The site on this lipoyl-binding domain-containing protein posed a problem of mixed chemistry. Its strands and loops presented aliphatic side chains, which favor burial against a nonpolar partner, among acidic and basic groups, which are costly to bury without a hydrogen bond or an opposite charge. A binder, here a nanobody (VHH), had to accommodate both. Nothing was measured in the lab: every structure and every outcome was computed.

Target sequence: MIYKLLVPGPIDDVEQVRVLEWHGEEGHAFAQGELVVELETHKALVEVRAGQAGILRSVISREGDWVDIGSPLGLLSDKADEPVPESLEELAEMALSFEVS

Starting nanobody: QVQLVESGGGLVQAGGSLRLSCAASGFTDPIRKLWWYRQAPGKEREWVAAIFLDLGLLWYADSVKGRFTISRDNAKNTVYLQMNSLKPEDTAVYYCNVEVKTPSGKKEDYWGQGTQVTVSA

Computed backbone of the complex, before any changes:
């Protein structure tokens, strides 16, 4: 299955975040609980962790990009070579947890 | 020598249309992904549309979805951004950025110089 990883929210008084660092390249297999990407607000760091295992297939929002809450960060899949459908509206959301510090 | 050249910007009234072009030349490796970014005065640079050639996907930011359409002409090695129903909020310098992957697997990206789009009320 193909999943879209979205910028988590709501975060109080935050409309956009900057992508600070991806913790794996395309092809990296994330385990449940593993840190996937760090985001930055004007006042805090946001750590995004995988809520389920997944292989990073494509980065959509790159390090340095400012993106809205709910915007796509990346695509993940259960298997490395799964076909990706043409429509993003059909994709399930990647389970995640996040911490604001 | 690798070059990206944006063109097609200009001054247009609200509700009007423009078509931007990003012409690529000198690339020896296949272009994998292309983003259209914009940066308005006093704001951060943001992507608005993308074509991911390696996955066959098109992406649009919510603020432009339904108004902007990205397309390509492989024979001319050119990607287009059709911008319809333009609003003053779309006023920005628009940039294309391409990502290539070398045979060694390294990812490299290249920026164009940008083209100004100005939408008057």
């Amino acid at each position: 299955m193909i999943y879209k990883l979205l910028v988590p929210g709501p975060i109080d008084d935050v409309e956009q975040v900057r992508v600070l660092e991806w913790h794996g390249e395309e092809g990296h297999a994330f385990a449940q609980g593993e840190l996937v990407v760090e985001l930055e607000t004007h006042k805090a760091l946001v750590e995004v962790r995988a809520g389920q295992a997944g292989i990073l297939r494509s980065v959509i929002s790159r390090e340095g990009d400012w993106v809205d809450i709910g915007s796509p960060l990346g695509l993940l899949s259960d298997k490395a070579d799964e076909p990706v459908p043409e429509s993003l509206e059909e994709l399930a959301e990647m389970a995640l947890s996040f911490e604001v510090s | 020598q690798v070059q990206l050249v944006e063109s097609g910007g200009g001054l247009v009234q609200a509700g009007g249309s423009l078509r931007l072009s990003c012409a690529a030349s000198g690339f020896t490796d296949p272009i994998r992904k292309l983003w259209w970014y914009r940066q308005a005065p006093g704001k951060e640079r943001e992507w608005v549309a993308a074509i991911f050639l390696d996955l066959g996907l098109l992406w649009y930011a919510d603020s432009v979805k339904g108004r902007f359409t990205i397309s390509r002409d492989n024979a001319k090695n050119t990607v287009y951004l059709q911008m319809n129903s333009l609003k003053p909020e779309d006023t920005a310098v628009y940039y294309c950025n391409v990502e290539v992957k070398t045979p060694s697997g390294k990812k490299e990206d290249y920026w164009g110089q940008g083209t100004q789009v100005t939408v008057s009320a």

Numbering ran sequentially along each chain, rather than by an antibody scheme. In the starting model, the binder's CDR1 residues R32 and K33 formed salt bridges with target E26. Binder W47, F52, L57 and W59 covered a nonpolar stretch that included target V59, I60, P72, L75, V84 and L88, while binder W35, Y37 and N97 gathered around target R62. Every substitution was in the binder, and each candidate was built on and compared with the reference, meaning the best design so far, initially the starting nanobody.

F52->Y with L57->H, when compared with the reference, produced far looser predicted binding. In CDR2, F52 had rested against target V59 and I60, and L57 against target V84 and L88. The candidate could not be placed confidently on the target. Both substitutions put polar atoms into nonpolar contacts, a possible cost that could not be assigned to either alone.

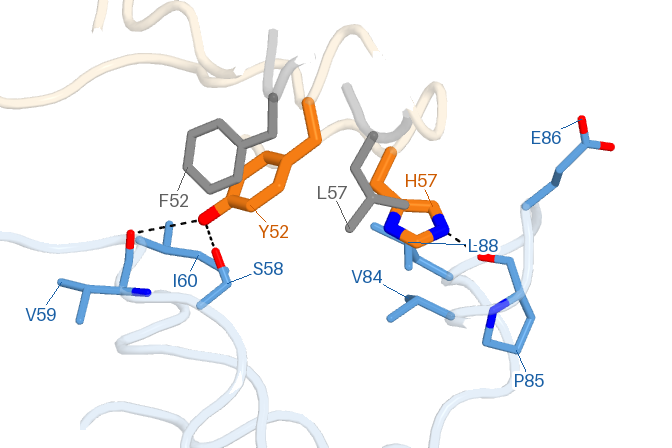
L57->H and F52->Y near target V59, I60, V84 and L88, with old side chains in gray, new ones in orange and target residues in blue. Only one of the repeated predictions is pictured each time, with dashes for its possible hydrogen bonds; the text counts only contacts that most of the models share.

Due to R32->F and N97->T, the modeled interaction was severely undermined. F32 made no steady contact in place of the salt bridge to target E26. In CDR3, T97 only grazed target R62, to which N97 had hydrogen-bonded, and binder K33 lost its bond to the target V59 backbone. Binder Y37 gained packing and D109 a salt bridge with target R62, evidently too little to compensate.

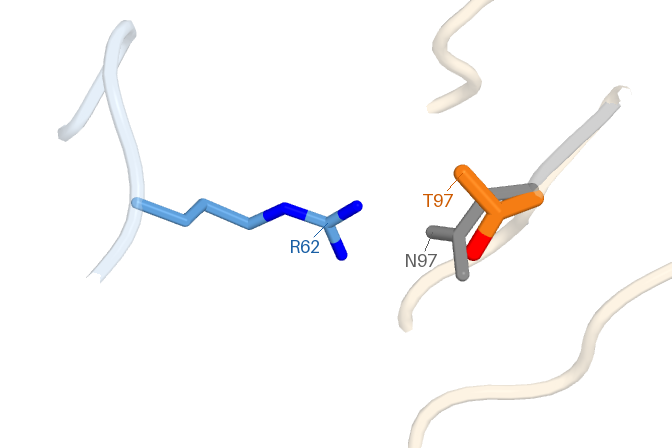
N97->T beside target R62.

Modeling suggested that, upon L55->H, L58->M and D109->Y, the binder lost much of its affinity. The original contacts had all been light: CDR2 L55 with target S58, L75 and V84, its neighbor L58 with target L88, and CDR3 D109 with target R62. No reliable pose emerged, and such marginal contacts did not explain so large a loss.

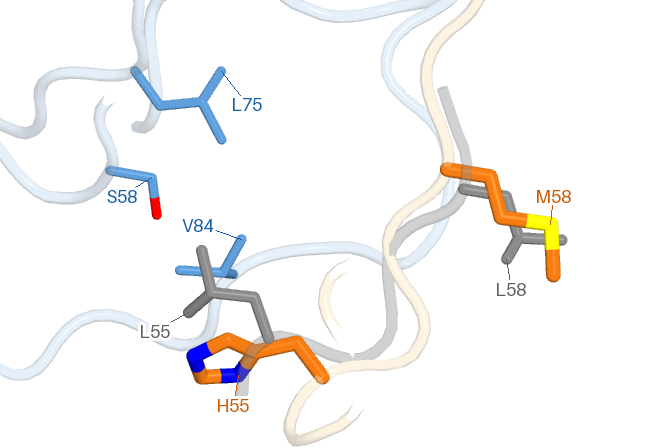
L55->H and L58->M, with target S58, L75 and V84.

The candidate with L55->F and N97->K was predicted to be strongly detrimental to binding. Its placement was uncertain. Lysine would have brought a positive charge beside target R62, where N97 had offered a hydrogen bond, so repulsion was plausible. The bulkier ring at binder position 55 could also have contributed.

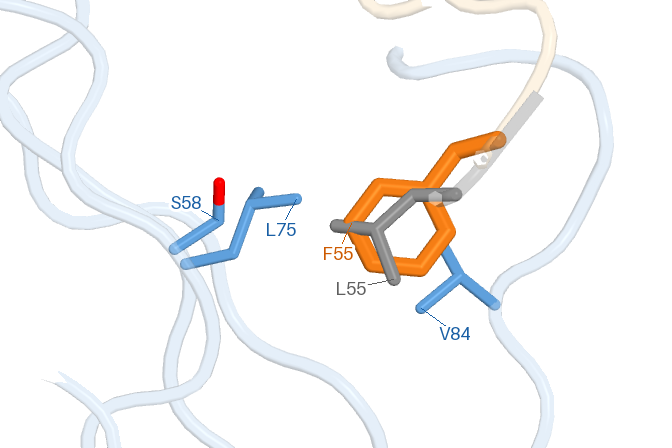
L55->F near target S58, L75 and V84.

K33->H, F52->Y and L57->Y against the reference gave a large predicted advantage to the reference. Binder K33 had paired with target E26 and hydrogen-bonded to target S58 and the V59 backbone, a role for which the shorter, mostly neutral histidine seemed ill suited. The tyrosines added hydroxyls to nonpolar CDR2 contacts. Without a dependable pose, these effects could not be separated.

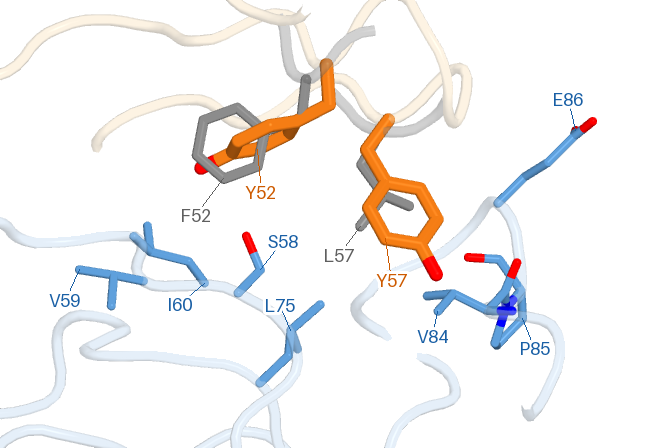
L57->Y and F52->Y, laid onto the earlier design's pose, near target V59, I60, L75 and V84.

N97->D and K107->N, when placed in the reference, shifted predicted binding unfavorably. D97 turned the hydrogen bond with target R62 into a salt bridge, while CDR3 position 107 gave up its faint contact with target E26. The contacts did not readily explain the decline, although a carboxylate costs more to remove from water than an amide does.

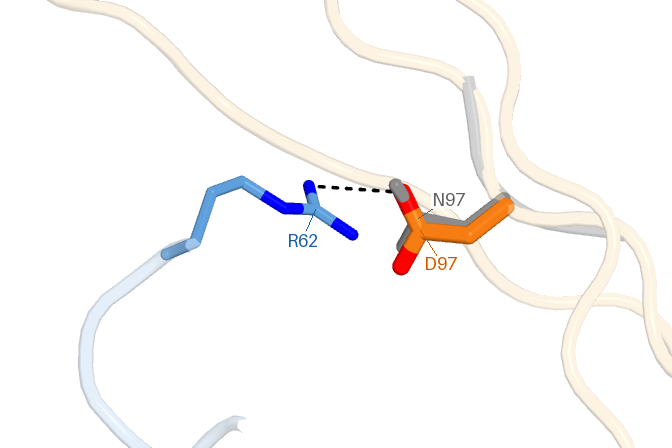
N97->D beside target R62.

W35->Y, L58->G and D109->T together produced much looser predicted binding than the reference, and no convincing pose. In CDR1, W35 had hydrogen-bonded to the target I60 backbone and lain against target R62, whereas the other positions had been peripheral. Tyrosine offered a smaller ring, and glycine may have loosened CDR2, but neither effect was isolated.

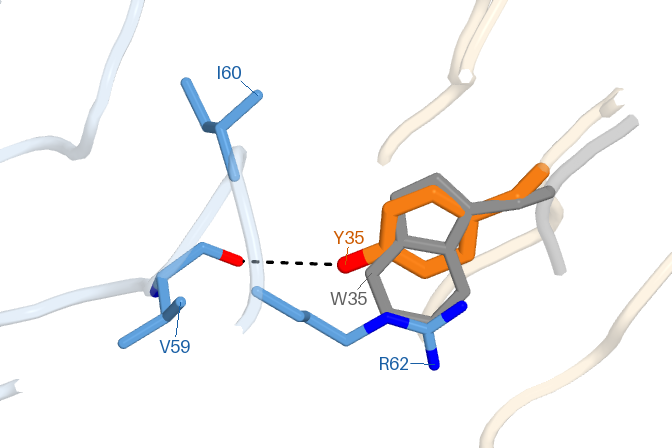
W35->Y with target V59, I60 and R62.

Due to F52->L, N97->L and E99->R, the predicted interaction was greatly weakened, and the binder's position became uncertain. Leucine at 52 removed the ring that had covered target V59 and I60. Leucine at 97 could not hydrogen-bond to target R62, and arginine at 99 reversed a CDR3 charge at that residue's fringe. Both CDR3 substitutions seemed a poor match for a cation.

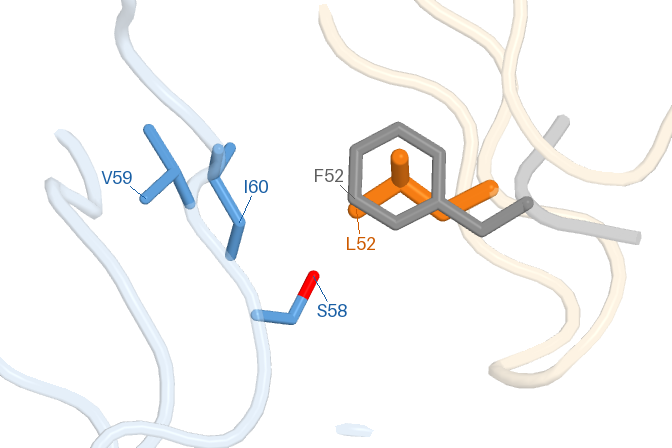
F52->L with target S58, V59 and I60.

Modeling suggested that, upon L58->I and W59->F, the binder gained affinity. In CDR2, F59 covered the same target residues as tryptophan had (I60, P72, L75 and L88), and I58 still only brushed target L88. Binder K33 lost its bond to the target V59 backbone. The contacts did not account for the gain, but this nonpolar patch evidently accepted a smaller aromatic ring. This candidate became the reference.

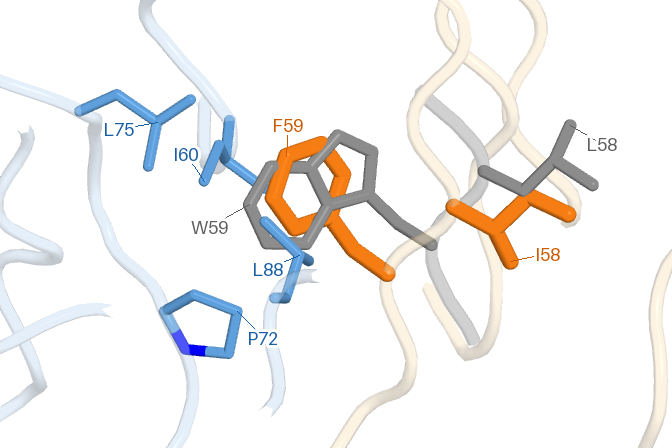
W59->F and L58->I with target I60, P72, L75 and L88.

The predicted verdict on N97->Y with K107->R was detrimental. Y97 kept the hydrogen bond to target R62 and added packing against it. R107 preserved the salt bridge to target E26 that K107 made in this reference, and framework E44 gained a hydrogen bond to target W66. Nothing in these contacts explained the loss.

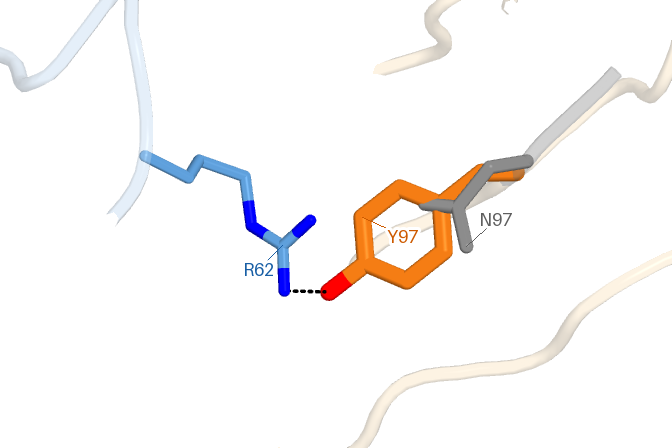
N97->Y beside target R62.

For K33->N and W35->Y versus the reference, the predicted advantage went to the reference. Y35 reproduced the tryptophan's contacts with target I60 and R62, but N33 lost both the salt bridge to target E26 and the hydrogen bond to target S58. Binder W47 exchanged a bond to target S61 for a backbone bond to target W66, and binder E99 paired with target R62. The missing lysine was the most visible deficit, though it was not tested alone.

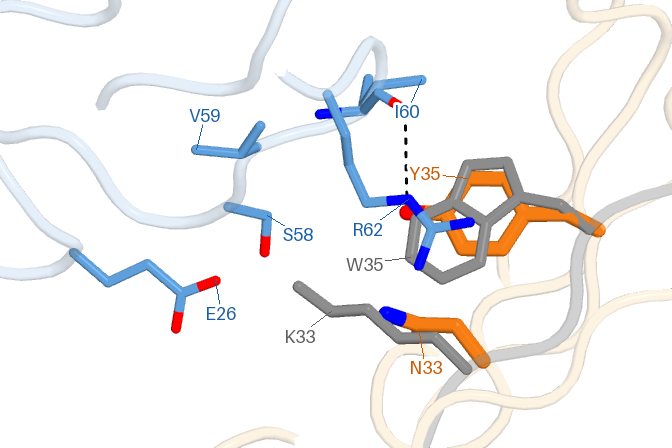
W35->Y and K33->N with target E26, S58, I60 and R62.

Placing K33->R and N97->V in the reference moved computed binding in the unfavorable direction. R33 retained the salt bridge to target E26 but not the hydrogen bond to target S58, and V97 scarcely reached target R62. Binder F52 also left target V59. Binder D109 gained a salt bridge with target R62, yet charge pairing apparently did not make up for the lost contacts.

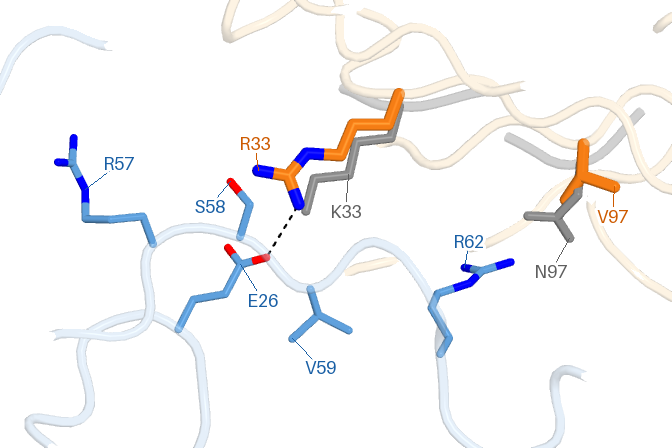
K33->R and N97->V with target E26, S58, V59 and R62.

L53->F, G56->N and F59->W, compared with the reference, produced tighter predicted binding. The restored tryptophan covered the same target patch as phenylalanine, and neither F53 nor N56 in CDR2 made steady contact. Binder K33 regained its bond to the target V59 backbone, and binder E44 bonded to target W66. Against that, binder K107 lost its salt bridge to target E26, binder E99 came near that like charge, and binder W47 left target V67. An indirect effect on loop shape was possible, but the cause remained unclear. The candidate became the reference, with I58 retained.

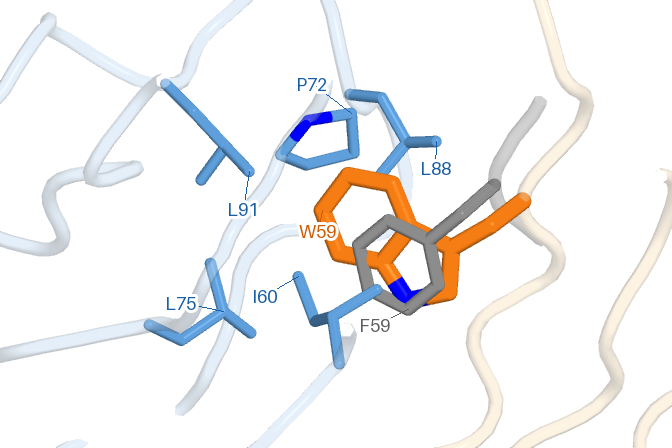
F59->W with target I60, P72, L75, L88 and L91.

Due to W35->E, W59->L and N97->E, the computed interaction was badly undermined, leaving no trustworthy pose. The candidate lacked both the ring that had lain against target R62 and the one spanning target I60, P72, L75 and L88. The glutamates could in principle have paired with target R62, but probably could not replace that much aromatic surface and may have repelled each other.

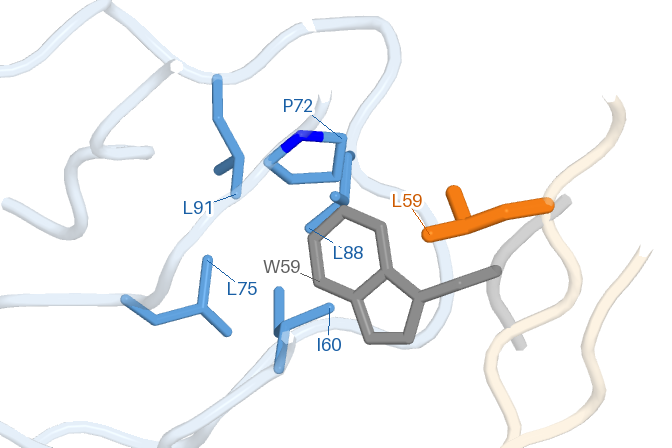
W59->L with target I60, P72, L75, L88 and L91.

Modeling suggested that, upon F52->N and P103->S, the binder's affinity rose. N52 traded packing on target V59 and I60 for a hydrogen bond to target S58, a bond that binder K33 gave up. Binder W35 switched from bonding to the target I60 backbone to packing against that residue, binder W47 gained packing on target D65 and V67, and binder E46 lost a bond to target Q16. CDR3 position 103 had no steady contact before or after, so a small polar residue at 52 was the likelier, though unproven, cause. Both substitutions were carried into the new reference.

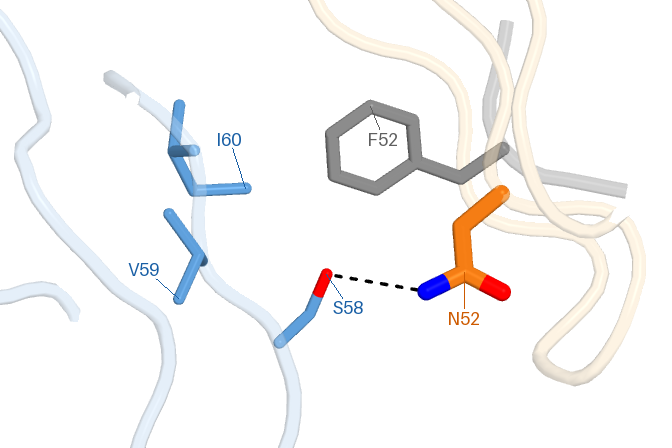
F52->N with target S58, V59 and I60.

The N52->L, L55->D and D109->S candidate was judged detrimental in the predictions. L52 touched target I60 but could not hydrogen-bond to target S58. D55 took up that bond, met target V84 and formed a salt bridge with target R57, against which L55 had rested in the reference. S109 stayed marginal. Among other shifts, binder L57 moved from target E86 toward V84, and binder I58 lost a backbone hydrogen bond to target E86, suggesting that the new charge pair came at the expense of CDR2's fit.

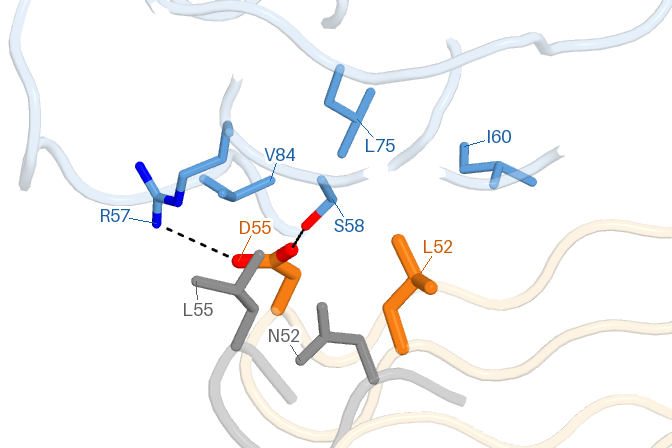
L55->D and N52->L with target R57, S58, I60 and V84.

N52->K, L55->R and L57->N, set against the reference, left the reference far ahead in predicted binding. No pose could be assigned with confidence. Lysine replaced the compact partner of target S58, arginine would have faced the like charge of target R57, and asparagine removed the leucine that had lain along target E86, S87 and L88. Any of these could have unsettled CDR2.

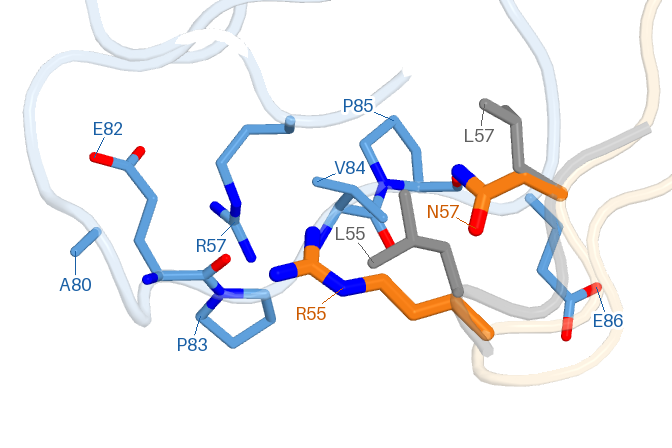
L57->N and L55->R, laid onto the earlier design's pose, near target R57, V84, P85 and E86.

K33->S and W35->Q, when introduced into the reference, shifted predicted binding sharply for the worse, with no well-defined placement. Serine lacked the charge and reach with which K33 had engaged target E26 and the V59 backbone, and glutamine lacked the ring that had covered target I60 and R62. CDR1 thus probably lost its polar and nonpolar holds together.

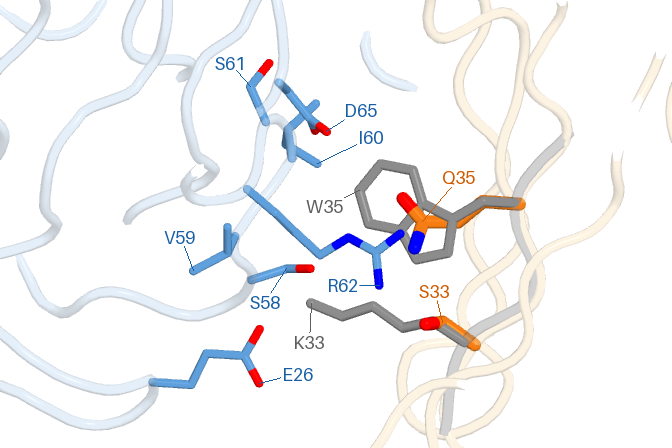
W35->Q and K33->S, laid onto the earlier design's pose, with target E26, V59, I60 and R62.

The best design overall carried F52->N, L53->F, G56->N, L58->I and P103->S, with tryptophan back at position 59. It had a confidently modeled interface and was predicted to bind far better than the start.

Final nanobody: QVQLVESGGGLVQAGGSLRLSCAASGFTDPIRKLWWYRQAPGKEREWVAAINFDLNLIWYADSVKGRFTISRDNAKNTVYLQMNSLKPEDTAVYYCNVEVKTSSGKKEDYWGQGTQVTVSA

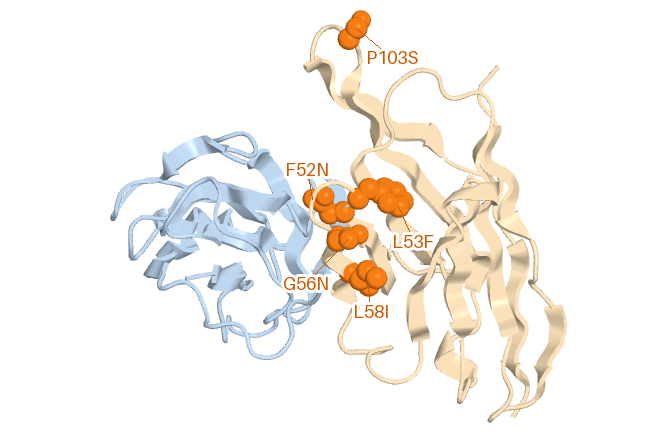
The whole final complex, with the target in pale blue, the binder in pale orange and side chains that differ from the start as orange spheres.

Because substitutions always came in groups, the preferences at single positions were inferences. The predictions favored aromatic cover around target I60, supplied by binder W35, W47 and either tryptophan or phenylalanine at 59. They favored lysine at binder position 33, reaching target E26 and the V59 backbone, and a small polar asparagine at 52 for target S58. In the rest of CDR2 they favored aliphatic side chains: L55 against target R57, L57 along target E86 to L88, and I58, whose backbone bonded to target E86.

Around target R62, the favored arrangement was neutral hydrogen bonding from binder Y37 and N97, with a salt bridge from binder E99. The framework also contributed, with Y37 engaging target D65, E44 lying against target W66 and K65 pairing with target E89.

The predictions disfavored every candidate that replaced binder K33, W35, L55, L57 or N97, and those with tyrosine, leucine or lysine at 52. They also argued against placing positive charge near target R57 or R62, and against trading established packing or hydrogen bonds for an extra salt bridge.